# Mutating a nanobody against DOPA 4,5-dioxygenase

The target was DOPA 4,5-dioxygenase from Dikarya.

Target sequence: MADPSLYTYPSPLKGYEDLPTLPDEKNDSGPNAKSYINPPSATKSSAYTQFPSPITNGTRGGFDIHIYFQQTSESQTTYAKQLHERIRREFPELRVYSLFERPIGPHPIGMFEVNVFTPEQFGAFVSWLVVWRGPLSALVHPNTGEDLRDHSQRATWLGQPFPLDLGLLRELTSKA

Starting nanobody, numbered sequentially along the chain: EVQLVESGGGLVQAGGSLRLSCVASGITFNLYLLAWYRQPPGNERDWVATIYKMFPDLADSVKGRFTVSRDNAKNTLYLQMNSLEPEDTATYYCWDDDYSIWGQGTLVTVSS

Backbone model:
Amino acid sequence: MADPSLYTYPSPLKGYEDLPTLPDEKNDSGPNAKSYINPPSATKSSAYTQFPSPITNGTRGGFDIHIYFQQTSESQTTYAKQLHERIRREFPELRVYSLFERPIGPHPIGMFEVNVFTPEQFGAFVSWLVVWRGPLSALVHPNTGEDLRDHSQRATWLGQPFPLDLGLLRELTSKA
Amino acid sequence: EVQLVESGGGLVQAGGSLRLSCVASGITFNLYLLAWYRQPPGNERDWVATIYKMFPDLADSVKGRFTVSRDNAKNTLYLQMNSLEPEDTATYYCWDDDYSIWGQGTLVTVSS
């Protein structure tokens, strides 16, 4: 489980402390009506084209997405295999790994993994997965080099979360 | 083209040790899931060990005697085999799940 008390965090305003107070005015009309008028920026955030630090985006990409299925359930196993095929057909450019029909590493049940390498891939695949995951849960975690934190505090779940074997990750972190 | 080449097999007396290596070559690739299988003479291939990223897993028949590991800098998978028994006699194969390919195998013979 992600436990924020195990970590310290910099302020989300780090680097922005000396800027003028934001305006309180709101848009009168258009697609952003009734939301704040934001001061314009000369450039869009780099987060649109590059994953933000501390995501390393190395050979494994910026995020791992693990899609879980209870391998002892015929209906979940069938759905997982069909979803796996559909992902390969819909997103042939994504790295899609084989299904494991048993626990492996920190994963407590069957799963398969997809890697994403760009914010565009992340946005397209994750939003698509929200629609198509059916009864299956998915773990979305970044790759930052801090494996324990990436699988706990930095993890996001689509659907019901499952308990990962964080003990294995603690052993790897303590030996590093 | 990705290729897997096993080495380190040979003849050893029961109770002895061997270390097998499997070197991957070809394009840059992610050594995500690698495995060792073995095929005893006249039998089917049996799973021996898997390494998923840095997480090893071994078949019950070899737990405590064998260790699987990898060296990412050398693009190499290892199988350390200790306390060898005649029943461990087999051709040992490396498997790369990313490319669904086998190595050519290395023969291990354990004499009584």

All structures and outcomes here were computed by prediction, and none was measured in an experiment.

## The CDR2 hydrophobic contact

Round 1 introduced p.Phe55Arg, replacing a ring that lay against target Gly105, Pro106, Leu168, Leu169 and Leu172. The mutation was predicted to be very harmful, and the starting design remained the incumbent. The variant could not be placed on the target with confidence, plausibly because this nonpolar patch accommodated a charged side chain poorly.

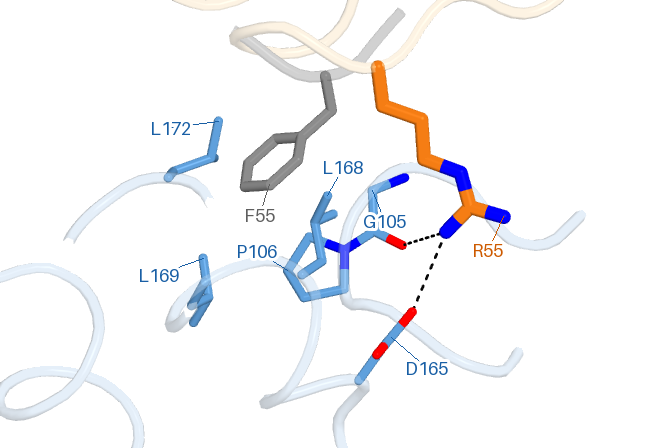
The site of p.Phe55Arg, with the old side chain gray, the new one orange, and target residues including Pro106, Leu168 and Leu172 blue. In every panel, a dashed line is a polar contact in that particular model; the text follows the consensus of the predictions, so the two can differ.

## Around target Tyr97 and Arg60

In round 2, p.Tyr32Val removed a side chain that touched target Tyr97 and Phe100 and hydrogen-bonded to Glu113. The variant was a better predicted binder and became the incumbent. Val32 kept only the contact with target Tyr97, so the contacts did not explain the gain.

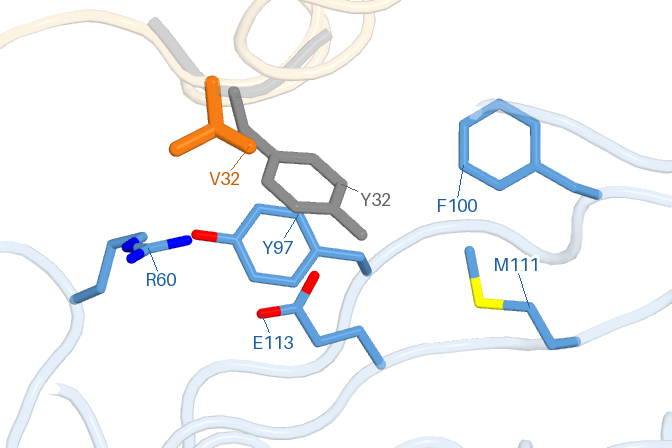
The p.Tyr32Val mutation beside target Tyr97, Phe100 and Glu113.

Round 3 combined p.Leu33Phe and p.Lys53Arg. Leu33 had rested on target Phe100, while Lys53 had formed salt bridges with target Asp64 and Glu113, close to Arg60. The pair was expected to help and was carried forward. Phe33 reached both target Tyr97 and Phe100, and Arg53 switched to target Asp147. Binder Thr28 also gained a hydrogen bond to target Thr59, and binder Phe29 settled against target Arg60 and Arg95. Broader aromatic packing may have contributed, but neither mutation was tested alone.

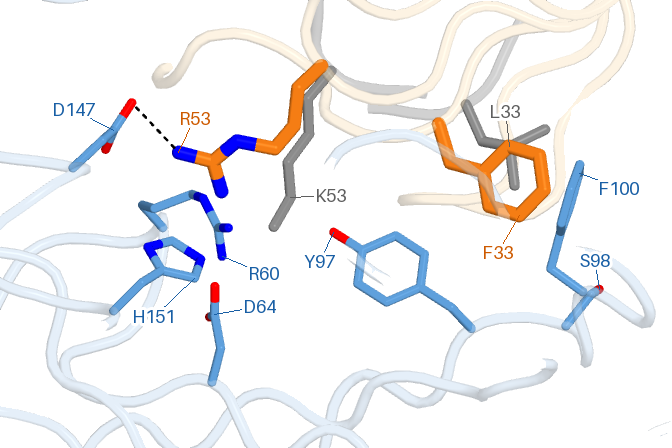
The p.Leu33Phe and p.Lys53Arg mutations with target Arg60, Asp64, Tyr97, Phe100 and Asp147.

## The flanking contacts of CDR1 and CDR2

Round 4 tested p.Leu58Tyr, where leucine had only grazed target Arg102. It was predicted to be severely damaging and was dropped. Tyrosine made the same marginal contact, but the new contacts of binder Thr28 and Phe29 disappeared, suggesting a shift in how the nanobody sat.

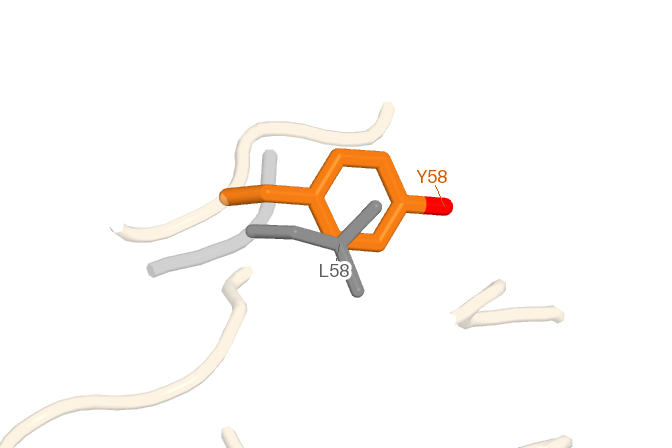
The p.Leu58Tyr mutation, with no target residue near enough to draw.

In round 5, p.Thr28Asn replaced the residue hydrogen-bonded to target Thr59. This was expected to hurt, so the incumbent stood. Asn28 found no stable partner, and binder Phe29 came away from target Thr59, Arg60 and Arg95. Disturbance of this neighbouring ring was a possible cause.

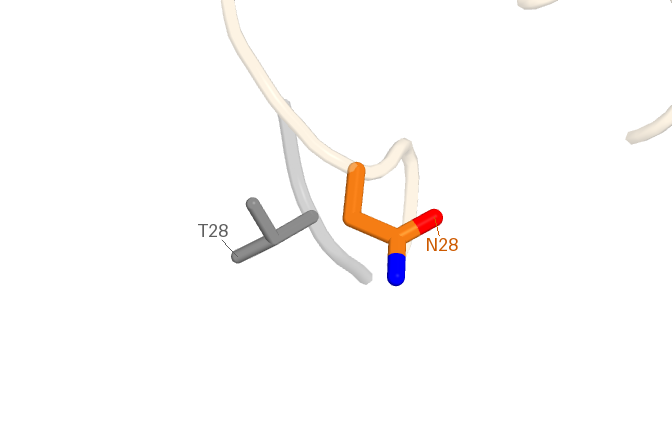
The p.Thr28Asn mutation, with the old binder overlaid on the new pose and no target residue in range.

## Contacts across the three loops

Round 6 paired p.Asp97Glu with p.Asp98Tyr in CDR3. Binder Asp97 had touched target Tyr97 and hydrogen-bonded to Ser98, including its backbone, while binder Asp98 had hydrogen-bonded to target Tyr97. The result was a far poorer predicted binder and was discarded. Glu97 lost the backbone bond and the ring contact, Tyr98 touched target Tyr97 without a hydrogen bond, and binder Thr28 and Phe29 again lost contacts. The larger side chains probably fitted this polar network badly, though their effects could not be separated.

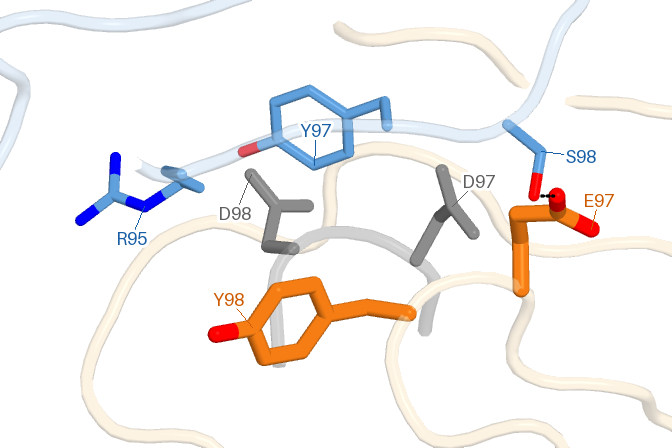
The p.Asp97Glu and p.Asp98Tyr mutations opposite target Arg95, Tyr97 and Ser98.

Round 7 brought p.Val32Ile and p.Met54Gly. Val32 now lay against target Arg60 and Tyr97, whereas Met54 only brushed target Leu172. Predicted to be advantageous, the pair joined the incumbent. Ile32 kept valine's partners, and Gly54 made no lasting contact. Binder Tyr52 gained packing against target Phe100 and binder Arg53 a salt bridge to target Glu113, although the Thr28 hydrogen bond was lost. Either fuller packing by isoleucine or a more pliable CDR2 could have been responsible.

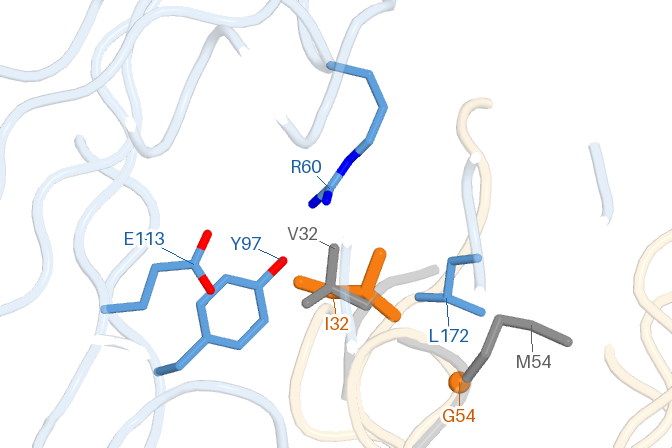
The p.Val32Ile and p.Met54Gly mutations with target Arg60, Tyr97, Glu113 and Leu172.

Round 8 combined p.Asn30Asp and p.Asp98Glu. Asn30 had scarcely reached target Arg60, while Asp98 had formed a salt bridge with it and a hydrogen bond with target Tyr97. The pair was predicted to be harmful and was not kept. The Asp30 backbone bonded to target Arg60, and Glu98 retained both partners while adding target Arg95. These contacts offered no clear reason for the decline.

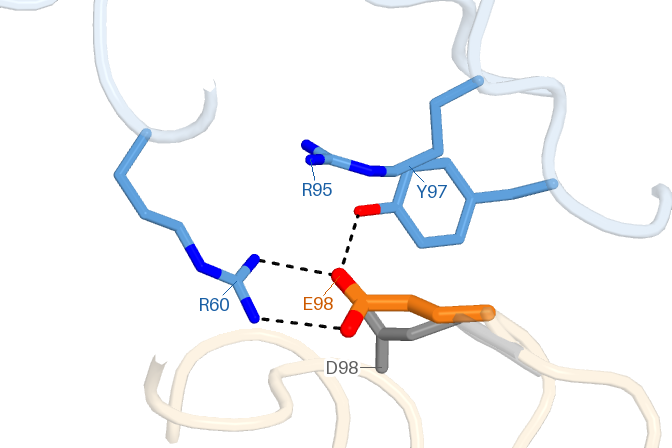
The p.Asp98Glu mutation among target Arg60, Arg95 and Tyr97.

## Beside target Arg102

Round 9 applied p.Leu58Tyr to the newer incumbent, in which the Leu58 backbone hydrogen-bonded to target Arg102. The mutation was expected to hurt badly, and leucine stayed. The bond gave way to a glancing contact, and binder Phe29 left target Arg95, again suggesting that the bulky ring had shifted the pose.

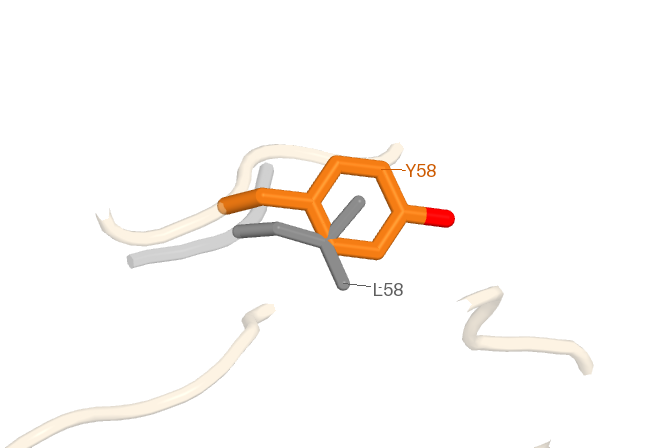
The binder's p.Leu58Tyr site, with no target residue close enough to show.

In round 10, p.Asp57Gln replaced the salt-bridge partner of target Arg102. This produced a much poorer predicted binder, which was set aside. Gln57 instead bonded to the backbone of target Pro103 and touched Ile104, while binder Phe29 and Asp97 lost some packing. The neutral amide's new contacts apparently could not replace the charge pair.

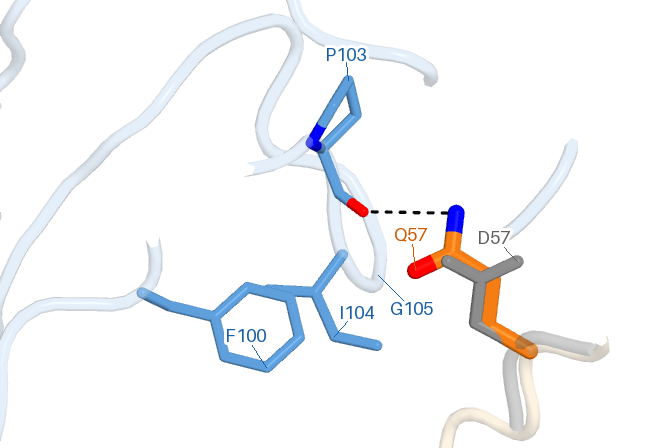
The p.Asp57Gln mutation near target Pro103 and Ile104, with the old binder overlaid on the new pose.

Round 11 joined p.Asn30Trp, at the faint contact with target Arg60, to p.Leu58Tyr, at the backbone bond to target Arg102. Together they were predicted to be tolerated, with no clear gain, so the incumbent was unchanged. Trp30 leaned on target Arg60 and bonded to it through its backbone. Tyr58 preserved the Arg102 bond, and binder Phe29 stayed on target Arg95. Comparison with round 9 suggested that tryptophan offset the cost of tyrosine, perhaps by steadying CDR1.

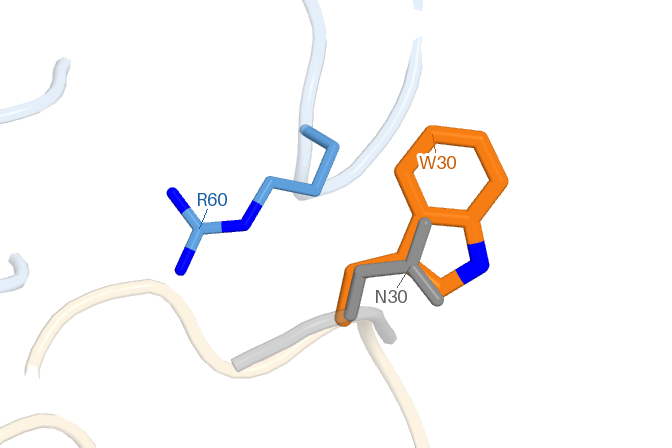
The p.Asn30Trp mutation beside target Arg60.

## The CDR3 aspartates

Round 12 isolated p.Asp98Glu, at the residue linking target Arg60 and Tyr97. It was predicted to be damaging, and aspartate was retained. Glu98 kept the hydrogen bond to target Tyr97 and touched Arg95, but lost the salt bridge. Since round 8 had declined with that bridge intact, the extra side-chain length was the likelier common cause.

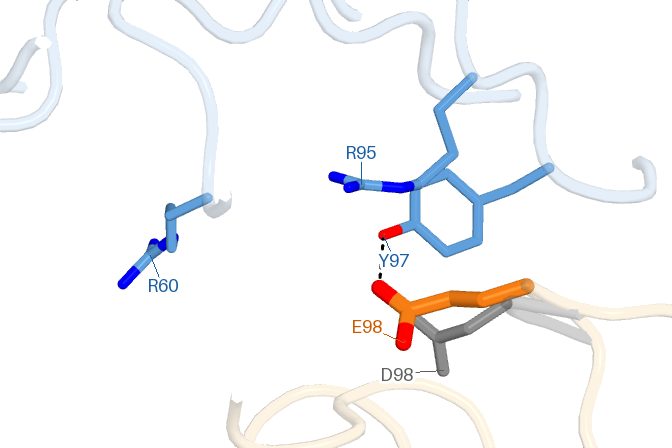
The p.Asp98Glu mutation facing target Arg60, Arg95 and Tyr97.

In round 13, p.Asp97Asn altered the residue that touched target Tyr97 and hydrogen-bonded to Ser98. The change was predicted to be strongly harmful and was rejected. Asn97 kept the bonds to target Ser98 but lost the Tyr97 contact, as Glu97 had. The site probably depended on both the charge and the precise fit of aspartate.

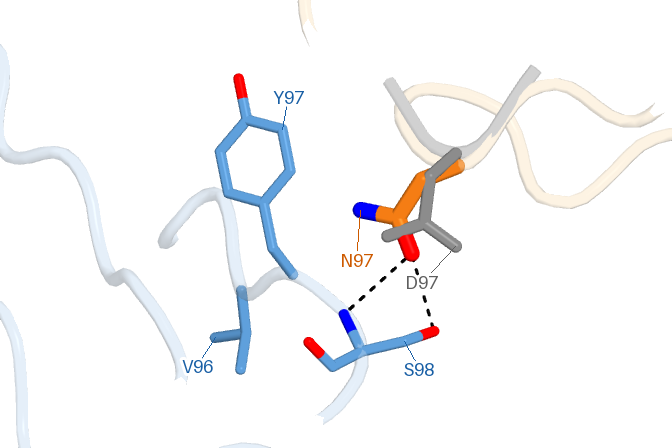
The p.Asp97Asn mutation next to target Val96, Tyr97 and Ser98.

## The CDR1 edge

Round 14 combined p.Thr28Glu and p.Asn30Trp. Thr28 by now had no stable partner, and Asn30 only skimmed target Arg60. The pair was predicted to be harmless but offered no advantage, and it was not adopted. Glu28 remained unengaged, and the backbone bond from Trp30 to target Arg60 seemed to add little.

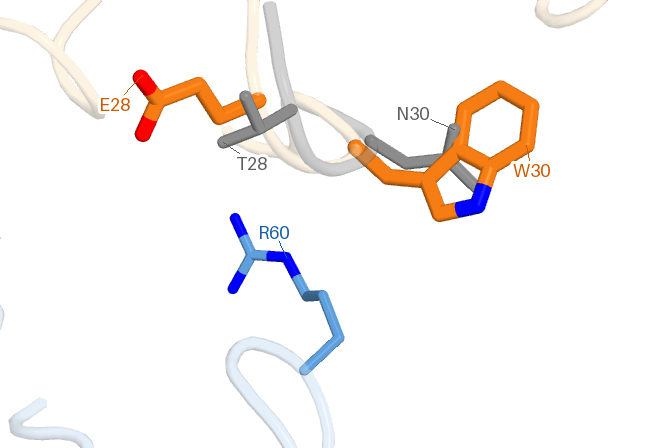
The p.Thr28Glu and p.Asn30Trp mutations with target Arg60.

Round 15 coupled p.Thr28Glu, at that unengaged position, with p.Leu58Tyr, at the backbone bond to target Arg102. The combination was expected to hurt greatly, and the incumbent held. Glu28 found no partner, Tyr58 lost the bond, and binder Trp47 left target Arg102. Binder Phe29 also parted from target Arg95, as in every unfavorable Tyr58 variant, pointing to tyrosine as the likely cause.

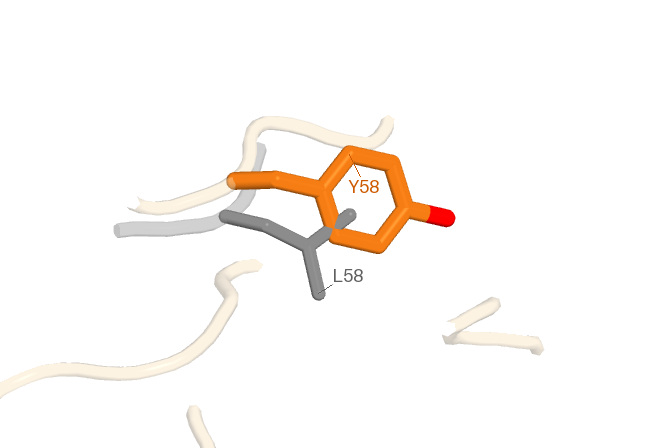
The p.Leu58Tyr mutation, with no target residue within drawing range.

## The whole interface

The best design came from round 7 and was a far better predicted binder than the start. It carried p.Tyr32Ile, p.Leu33Phe, p.Lys53Arg and p.Met54Gly.

Final sequence: EVQLVESGGGLVQAGGSLRLSCVASGITFNLIFLAWYRQPPGNERDWVATIYRGFPDLADSVKGRFTVSRDNAKNTLYLQMNSLEPEDTATYYCWDDDYSIWGQGTLVTVSS

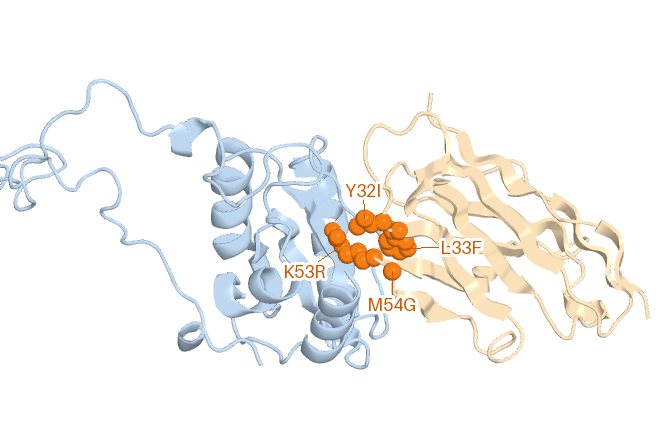
The final complex, with the target pale blue, the binder pale orange and side chains that differ from the start as orange spheres.

The predictions favored nonpolar packing in CDR1 and CDR2. Binder Phe55 covered the patch around target Pro106 and Leu168, while binder Ile32 and Phe33 met target Tyr97, with an aliphatic residue preferred over tyrosine at position 32. Binder Tyr52 lay on target Phe100, Ile104 and Met111, and binder Phe29 on target Arg60 and Arg95, although neither was mutated.

Around this packing, they favored short acidic side chains on the binder: Asp57 for target Arg102, Asp97 for target Ser98, and Asp98 for target Arg60 and Tyr97. Binder Arg53 supplied the positive partner for target Asp64 and Glu113. The changes predicted to be worth avoiding were arginine at position 55, neutral amides at 57 or 97, glutamate at 98, asparagine at 28, and tyrosine at 58 unless Trp30 accompanied it.